Client: A tyrosine on one of the target's strands stands out at this site, among charged neighbours. The target is a eukaryotic transcription elongation factor 1 homolog: MGKRKSKRKAPTKAKAVMPLDTQFNCPFCNHERVCEVKMDREKNVGYISCRVCSEDFQTNINYLSEPIDVYSDWVDACEQANNA

The starting antibody Fv is: VH: QVQLVQSGAEVKKPGSSVKVSCKASGGLFDDDIIGWVRQAPGQGLEWVGSVVLSSGVANYARKFQGRVTITADKSSNIAYMELTSLRFEDTAVYYCARILKEYDEEIGFTFPHGMDVWGQGTTVTVSS VL: QSALTQPPSASGSPGQSVTISCTGTYNDMRNDNYLSWYQQHAGKVPKLMIFEVSKRLSGVPDRFSGSKSGNTASLTVSGLQAEDEADYYCSSRDLTRGIYVFGGGTKLTVL

Modelled complex:
């Protein structure tokens, strides 16, 4: 039995006209909107994981970083590895 | 308690194929990952690839790309590794293993780690 | 060859401590979640001992400890016992290729 737990989150009041895209396409399995980002701003690390293929990545972030920056770092790293 | 039981030893000729099975007893979670690792005689451990049970999505080490197919039958809890165009250097013990996963409550993600449950190994011998 | 570099052998007398090093590239070593150590006695299957750099799997004696500094991980076996004689492999994961990588293994001999 795994330790997976679902945490209930309180509804967030919407303040933006358009919601930010927080789900991204997986660079490994190519499924759409299956990767989720978590930003740990205390440790300055961003995490991203695919719910379909379980591939993941982490990268250093700063106070200006957004979820898209974590995703972009992952895609860039995968592209660089493939061109090596 | 999860146990992984593999199919029996195989003796194969060069150019042929082998398909090794790995059956999980005690059940697996839908998102569990089964990895495949081989060990040639007197050599170290080498990653072959993996499959996510729920999606059937596989990932292969570049060395094996084009020659290996890793699949899973979630309903029977069996994973398979098929290696084609066998060569003498493919002689090895082939292990399946479950990836350890733990939930991190601070971050809110389940993180994979190393391989905590191993099958007994399947010896594949390639000889003429 | 192996992606991670380990010494091919190490030795110590009973009661002493032995440290086994494991060095890789930044890309191979950057993700602590995957940094693991396996013990393999002759003729046996590998056994996970340490995961996430320093966490012992349940049932592993506390004389086994792990650490990492930069791109080098270390496994220390203190209070060395005869039963510790085995091959030891470090492992991590290259997340840009989605593969696990292993060290070449270290044969630990108890003198």
């Amino acid at each position: 039995m795994g330790k997976r737990k679902s945490k209930r989150k309180a509804p967030t009041k919407a303040k933006a006209v358009m919601p930010l895209d927080t789900q991204f396409n997986c660079p490994f399995c190519n499924h759409e909107r299956v990767c989720e980002v978590k930003m740990d701003r205390e440790k300055n690390v961003g995490y991203i994981s695919c719910r379909v293929c379980s591939e993941d990545f982490q990268t250093n972030i700063n106070y200006l970083s957004e979820p898209i920056d974590v995703y972009s770092d992952w895609v860039d790293a995968c592209e660089q590895a493939n061109n090596a | 308690q999860v146990q992984l039981v593999q199919s029996g030893a195989e003796v194969k000729k060069p150019g042929s194929s082998v398909k090794v099975s790995c059956k999980a007893s005690g059940g697996l979670f839908d998102d569990d990952i089964i990895g495949w690792v081989r060990q040639a005689p007197g050599q170290g451990l080498e990653w072959v690839g993996s499959v996510v049970l729920s999606s059937g999505v596989a990932n292969y080490a570049r060395k094996f790309q084009g020659r290996v197919t890793i699949t899973a039958d979630k309903s029977s809890n069996i994973a398979y590794m098929e290696l084609t165009s066998l060569r003498f250097e493919d002689t090895a013990v082939y292990y399946c293993a479950r990836i350890l996963k733990e939930y991190d409550e601070e971050i809110g993600f389940t993180f994979p780690h190393g391989m905590d449950v191993w099958g007994q190994g399947t010896t594949v011998t390639v000889s003429s | 060859q192996s992606a991670l570099t380990q010494p091919p052998s190490a030795s110590g007398s009973p009661g002493q401590s032995v440290t086994i090093s494991c060095t890789g590239t930044y890309n191979d070593m950057r993700n602590d979640n995957y940094l693991s150590w396996y013990q393999q006695h002759a003729g046996k299957v590998p056994k996970l001992m340490i995961f996430e750099v320093s966490k012992r799997l349940s049932g592993v004696p506390d004389r086994f400890s792990g650490s990492k500094s930069g791109n080098t991980a270390s496994l220390t076996v203190s209070g060395l016992q005869a039963e510790d004689e085995a091959d030891y492999y470090c492992s991590s994961r290259d997340l840009t290729r989605g593969i696990y990588v292993f060290g070449g293994g270290t044969k630990l001999t108890v003198l």

Consultant: Every structure here is modelled, and each verdict on binding comes from prediction, not measurement. H: and L: mark the antibody's heavy and light chains, each numbered sequentially; unprefixed residues are the target's. Initially, CDR-H3 covers that tyrosine, Tyr47, CDR-H2 meets Cys53, and the light chain reaches Phe57 and a helix.

Client: Imagine H:Glu106Arg/H:Gly108Asp, both in CDR-H3. How would affinity compare?

Consultant: The glutamate pairs with Lys43; the glycine grazes Lys38. Predicted affinity is much higher, making this the running best. In a shifted pose, H:Arg106 forms salt bridges with Asp40 and Glu42, despite nearby Lys43, and H:Asp108 with Lys15 and Lys38. Better charge matching probably explains the joint gain.

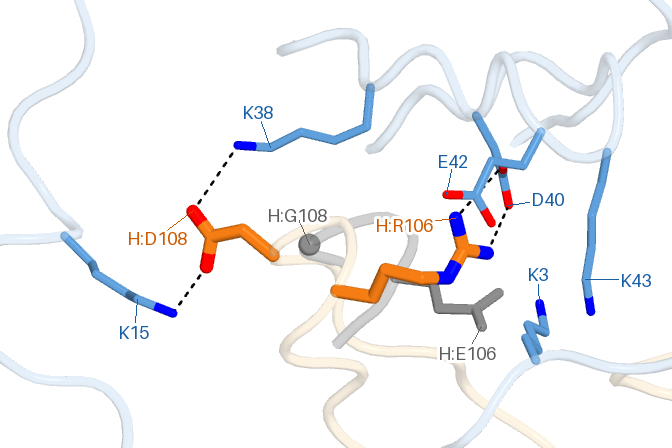
H:Glu106Arg/H:Gly108Asp near Lys38, Asp40 and Glu42, with old side chains gray, new ones orange and target residues blue. In every panel, a dashed line is a polar contact in that particular model; the text counts only contacts that most of the models share.

Client: Briefly, H:Ile33His/H:Asn59Tyr/L:Arg97Met and binding?

Consultant: Respectively, the originals touch Ser54 and hydrogen-bond to Glu55 and Ala81's backbone. Predicted binding is badly impaired. No reliable pose emerges, so the cause is unclear.

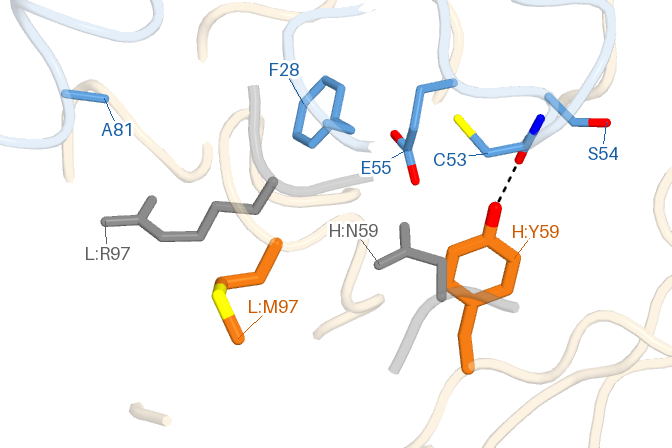
H:Asn59Tyr/L:Arg97Met with Glu55 and Ala81.

Client: Should H:Phe29Leu/H:Arg106His/H:Phe109Val count as a gain?

Consultant: H:Phe29 touches Arg8, H:Arg106 bridges two acids, and H:Phe109 lies across Lys38, Tyr47, Ile48 and Ser49. No, a large loss is predicted. Leucine loses contact, histidine only hydrogen-bonds to Glu42, and valine reaches just Lys38. Lost charge and strand coverage plausibly both matter.

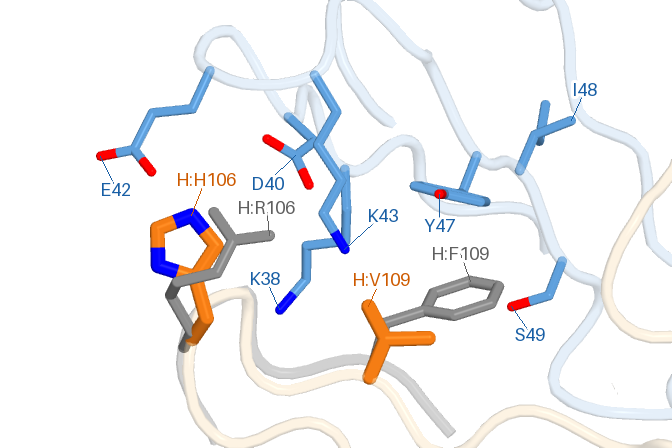
H:Phe109Val/H:Arg106His with Asp40, Glu42 and Tyr47.

Client: Is H:Glu105His/L:Arg30Thr/L:Arg97Ser an improvement?

Consultant: The glutamate has no stable partner; the arginines hydrogen-bond to the backbones of Gln58 and Ala81. No, it is a big predicted step backward. Both bonds vanish and the pose moves, but other contacts form, leaving the drop only partly explained.

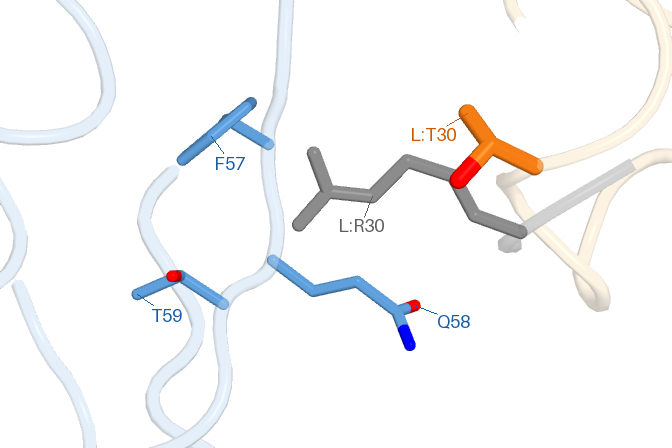
L:Arg30Thr beside Phe57 and Gln58.

Client: How would affinity compare with H:Phe29Trp/H:Arg106Asp/L:Leu95Ala?

Consultant: The originals meet Arg8, the Asp40–Glu42 pair and Phe57, respectively. Computed affinity is far lower. Alanine still touches Phe57, but tryptophan and aspartate find no lasting partners. The acidic pair likely repels aspartate.

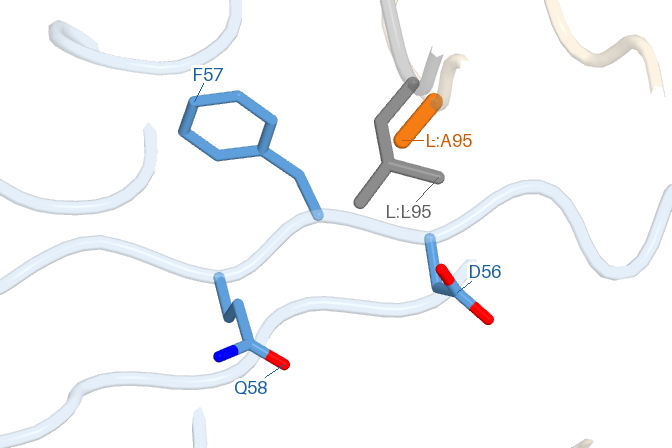
L:Leu95Ala beside Phe57.

Client: What does H:Arg106Lys/L:Arg30Phe do to binding?

Consultant: These arginines hold the acidic pair and Gln58's backbone. Little effect is predicted, and the running best stays. Lysine keeps the Glu42 salt bridge, suggesting positive charge is what counts. Phenylalanine loses contact, while L:Asn31 picks up a hydrogen bond to Gln58.

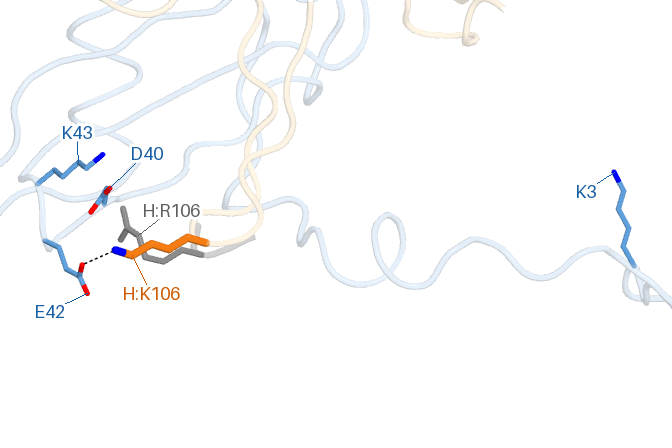
H:Arg106Lys with Asp40 and Glu42.

Client: Does H:Ile33Leu/H:Tyr103Lys gain binding?

Consultant: The isoleucine rests on Ser54; the tyrosine brushes Lys7 and Lys9. No, it is predicted to lose binding. Neither replacement holds contact, and H:Ser55 stops packing against Val52. Isoleucine's shape may fit better, or the target's lysines may repel another lysine.

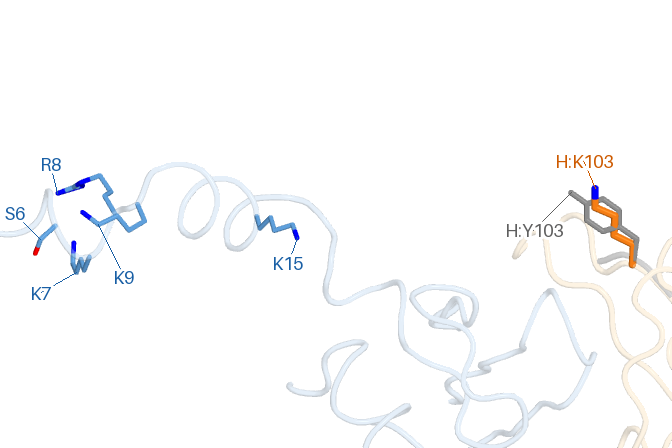
H:Tyr103Lys near Lys7 and Lys9.

Client: Does L:Tyr34His/L:Leu95Trp/L:Gly98Ile improve on the running best?

Consultant: The tyrosine hydrogen-bonds to Asp56, the leucine touches Phe57, and the glycine skims Phe28 and Glu55. Yes, it is a predicted improvement and becomes the running best. In CDR-L3, tryptophan spans Phe57 and Ala77, while isoleucine covers Ser54 and Glu55, its backbone hydrogen-bonding to the latter. Histidine makes little contact, and L:Arg93 switches from Glu55 to Asp56. Added packing apparently outweighs lost hydrogen bonds, including those of L:Arg30 and L:Arg97.

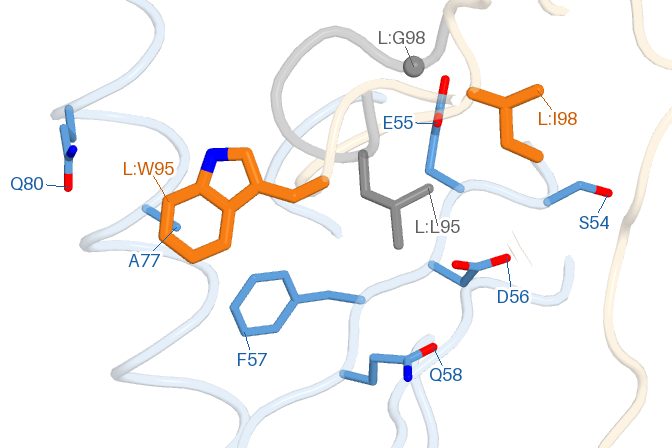
L:Leu95Trp/L:Gly98Ile with Glu55, Phe57 and Ala77.

Client: Imagine adding H:Val57Ile/H:Pro112Leu/L:Asp32Asn. How does affinity compare?

Consultant: The valine touches Cys53, the proline Asp56, and the aspartate nothing consistently. Predicted affinity is higher, so this becomes the running best. Isoleucine reaches both Cys29 and Cys53, leucine settles against Ser54, and asparagine stays unengaged. Fuller nonpolar packing may be responsible, although light-chain contacts with Gln58 disappear.

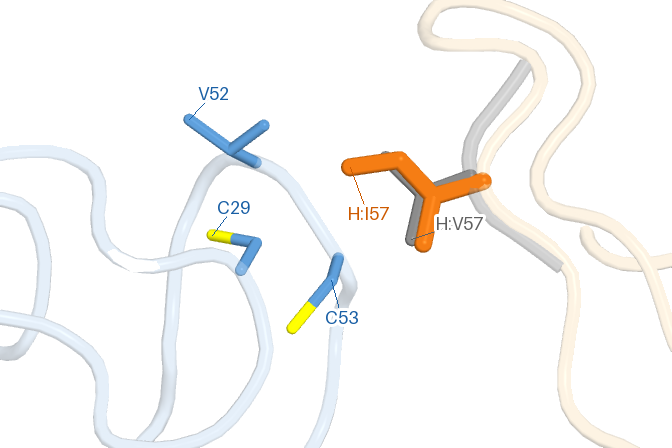
H:Val57Ile with Cys29 and Cys53.

Client: Briefly, H:Leu28Ser/H:Asp32Leu/H:Leu100Tyr?

Consultant: None of the originals steadily touches the target. Predicted binding is essentially unchanged, so the running best stays. The replacements make no stable contact either, which probably explains the tolerance.

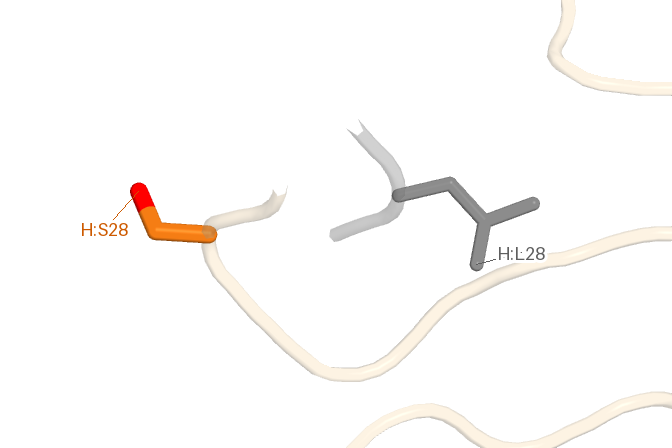
H:Leu28Ser, with no target residue close enough to show.

Client: Is H:Ile107Phe/H:Asp108Phe/H:Leu112Lys a gain-of-binding variant?

Consultant: The isoleucine sits against Asp40 and Tyr47, the aspartate pairs with Lys38, and the leucine meets Ser54. No, predicted binding falls sharply. H:Phe107 trades Tyr47 for Lys38, and H:Phe108 cannot form a salt bridge. Those losses seem to outweigh H:Lys112's new pairing with Asp56.

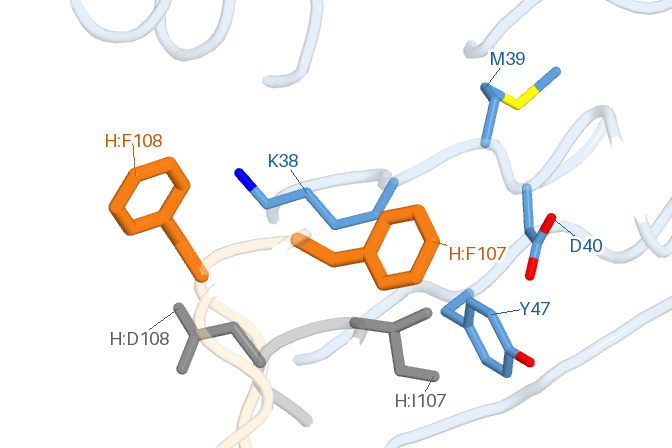
H:Ile107Phe/H:Asp108Phe with Lys38, Asp40 and Tyr47.

Client: Is H:Leu28Ser/L:Asp28Leu an improvement?

Consultant: Both originals lack regular target contact. No, it is predicted to be on par and is not carried forward. L:Asn32 now touches Gln58, but both mutated positions remain unengaged, presumably leaving little to change.

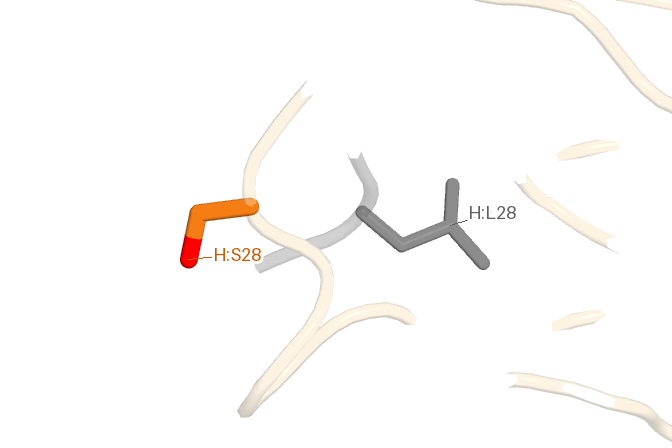
H:Leu28Ser, shown without any nearby target residue.

Client: How would affinity compare after H:Arg106Glu/H:Asp108Gly/L:Trp95Leu?

Consultant: These restore starting residues where the running best bridges Asp40, Glu42 and Lys38 and packs against Phe57 and Ala77. Modelled affinity is lower. The salt bridges disappear and leucine only skims Asp56 and Phe57, supporting the value of charge matching and bulk without separating them.

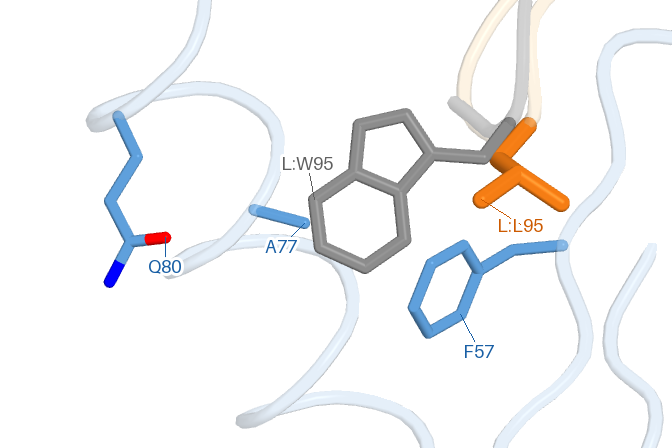
L:Trp95Leu with Phe57 and Ala77.

Client: And the effect of H:Ile107Asp/L:Arg97Ser/L:Ile98His?

Consultant: H:Ile107 meets Asp40 and Tyr47, L:Arg97 now lies against Phe28, and L:Ile98 covers Ser54 and Glu55. Predicted binding is severely impaired. Without a dependable pose, I can only suspect lost packing and an acid placed beside Asp40.

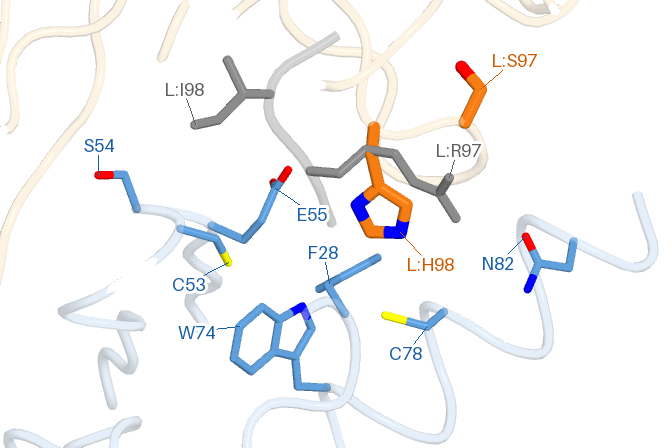
L:Ile98His/L:Arg97Ser with Phe28, Ser54 and Glu55.

Client: Should H:Ile33Trp/H:Phe111Leu/L:Arg93Lys be considered a gain?

Consultant: The originals pack against Ser54 and Tyr47 and pair with Asp56, respectively. No, a heavy loss is predicted. The pose is too uncertain to show why; crowding by tryptophan or losing the ring beside Tyr47 could contribute.

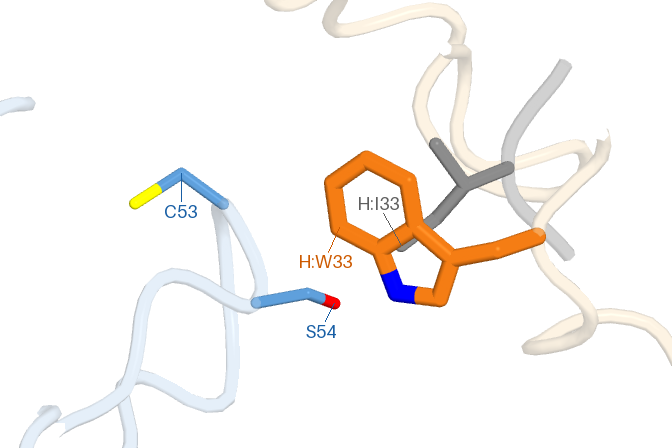
H:Ile33Trp near Cys53 and Ser54.

Client: Does H:Ile57Trp/H:Asp108Tyr/H:Phe109Val beat the running best?

Consultant: The isoleucine covers Cys29 and Cys53, the aspartate holds Lys38, and the phenylalanine spans Lys38 and Tyr47 through Ser49. No, it is a major predicted setback. Tryptophan adds Phe28, but tyrosine forfeits the salt bridge and valine misses Ile48 and Ser49. The CDR-H3 losses likely dominate.

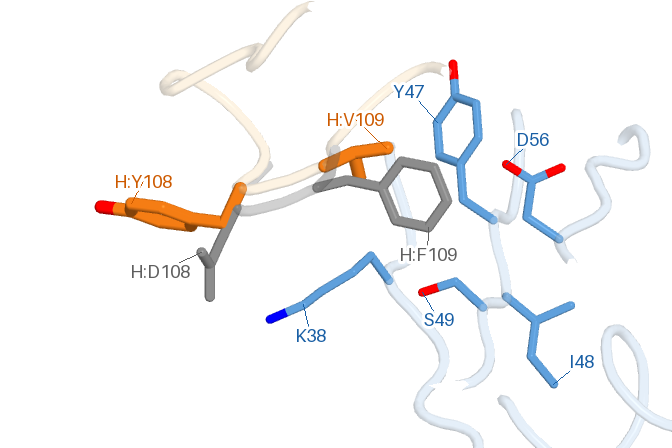
H:Phe109Val/H:Asp108Tyr with Lys38, Tyr47 and Ser49.

Client: Imagine H:Arg106Tyr/H:Phe109Leu/H:Phe111Tyr. How would affinity compare?

Consultant: The arginine bridges the acidic pair, and both phenylalanines touch Tyr47. Expected affinity is much lower. H:Tyr111 keeps that contact, but H:Leu109 reaches only Tyr47 and H:Tyr106 merely hydrogen-bonds to Glu42. Charge and broad coverage again look important.

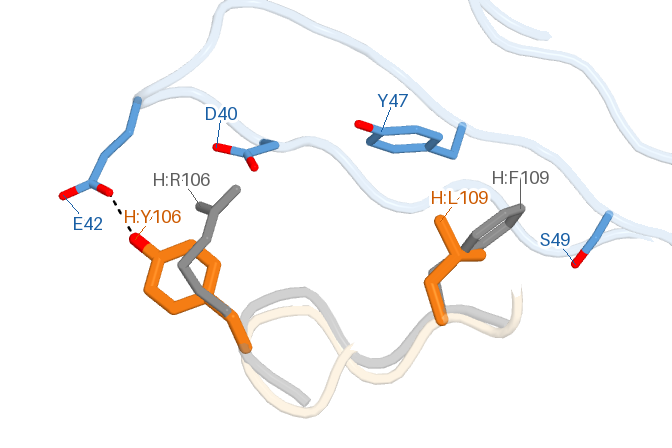
H:Phe109Leu/H:Arg106Tyr with Asp40, Glu42 and Tyr47.

Client: Which design is best overall?

Consultant: The one carrying H:Val57Ile/H:Glu106Arg/H:Gly108Asp/H:Pro112Leu and L:Asp32Asn/L:Tyr34His/L:Leu95Trp/L:Gly98Ile. Its interface is confidently modelled, with far better predicted binding than the start: VH: QVQLVQSGAEVKKPGSSVKVSCKASGGLFDDDIIGWVRQAPGQGLEWVGSVVLSSGIANYARKFQGRVTITADKSSNIAYMELTSLRFEDTAVYYCARILKEYDERIDFTFLHGMDVWGQGTTVTVSS VL: QSALTQPPSASGSPGQSVTISCTGTYNDMRNNNHLSWYQQHAGKVPKLMIFEVSKRLSGVPDRFSGSKSGNTASLTVSGLQAEDEADYYCSSRDWTRIIYVFGGGTKLTVL

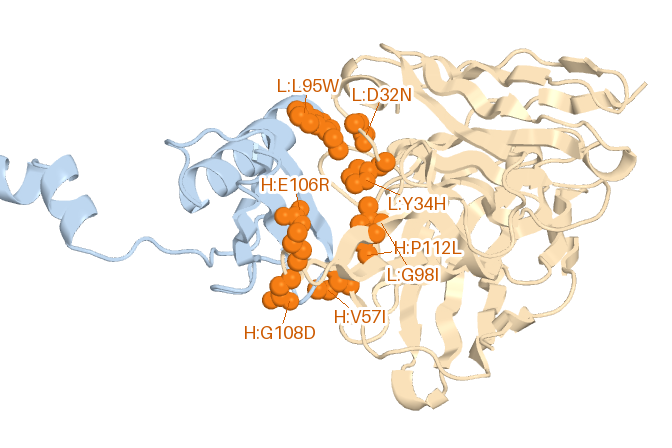
The final complex, target pale blue and binder pale orange, with changed side chains as orange spheres.

Client: What does this target want from a binder?

Consultant: The predictions favor matched charges around a nonpolar core. In CDR-H3, that means arginine or possibly lysine at H:106 facing Asp40 and Glu42, aspartate at H:108 facing Lys38, and H:Ile107, H:Phe109 and H:Phe111 gathered on Tyr47.

They also favor fuller packing: H:Ile57 on the two cysteines, H:Ile33 and H:Leu112 on Ser54, L:Ile98 on Ser54 and Glu55, and L:Trp95 between Phe57 and Ala77. L:Arg93 supplies a salt bridge to Asp56.

They disfavor acidic or neutral residues at H:106, aromatics at H:108, smaller side chains at H:109, and replacing H:Ile33, H:Ile107 or L:Arg97. Changing positions without target contact offers little. Because mutations always come in groups here, each single-position preference remains an inference.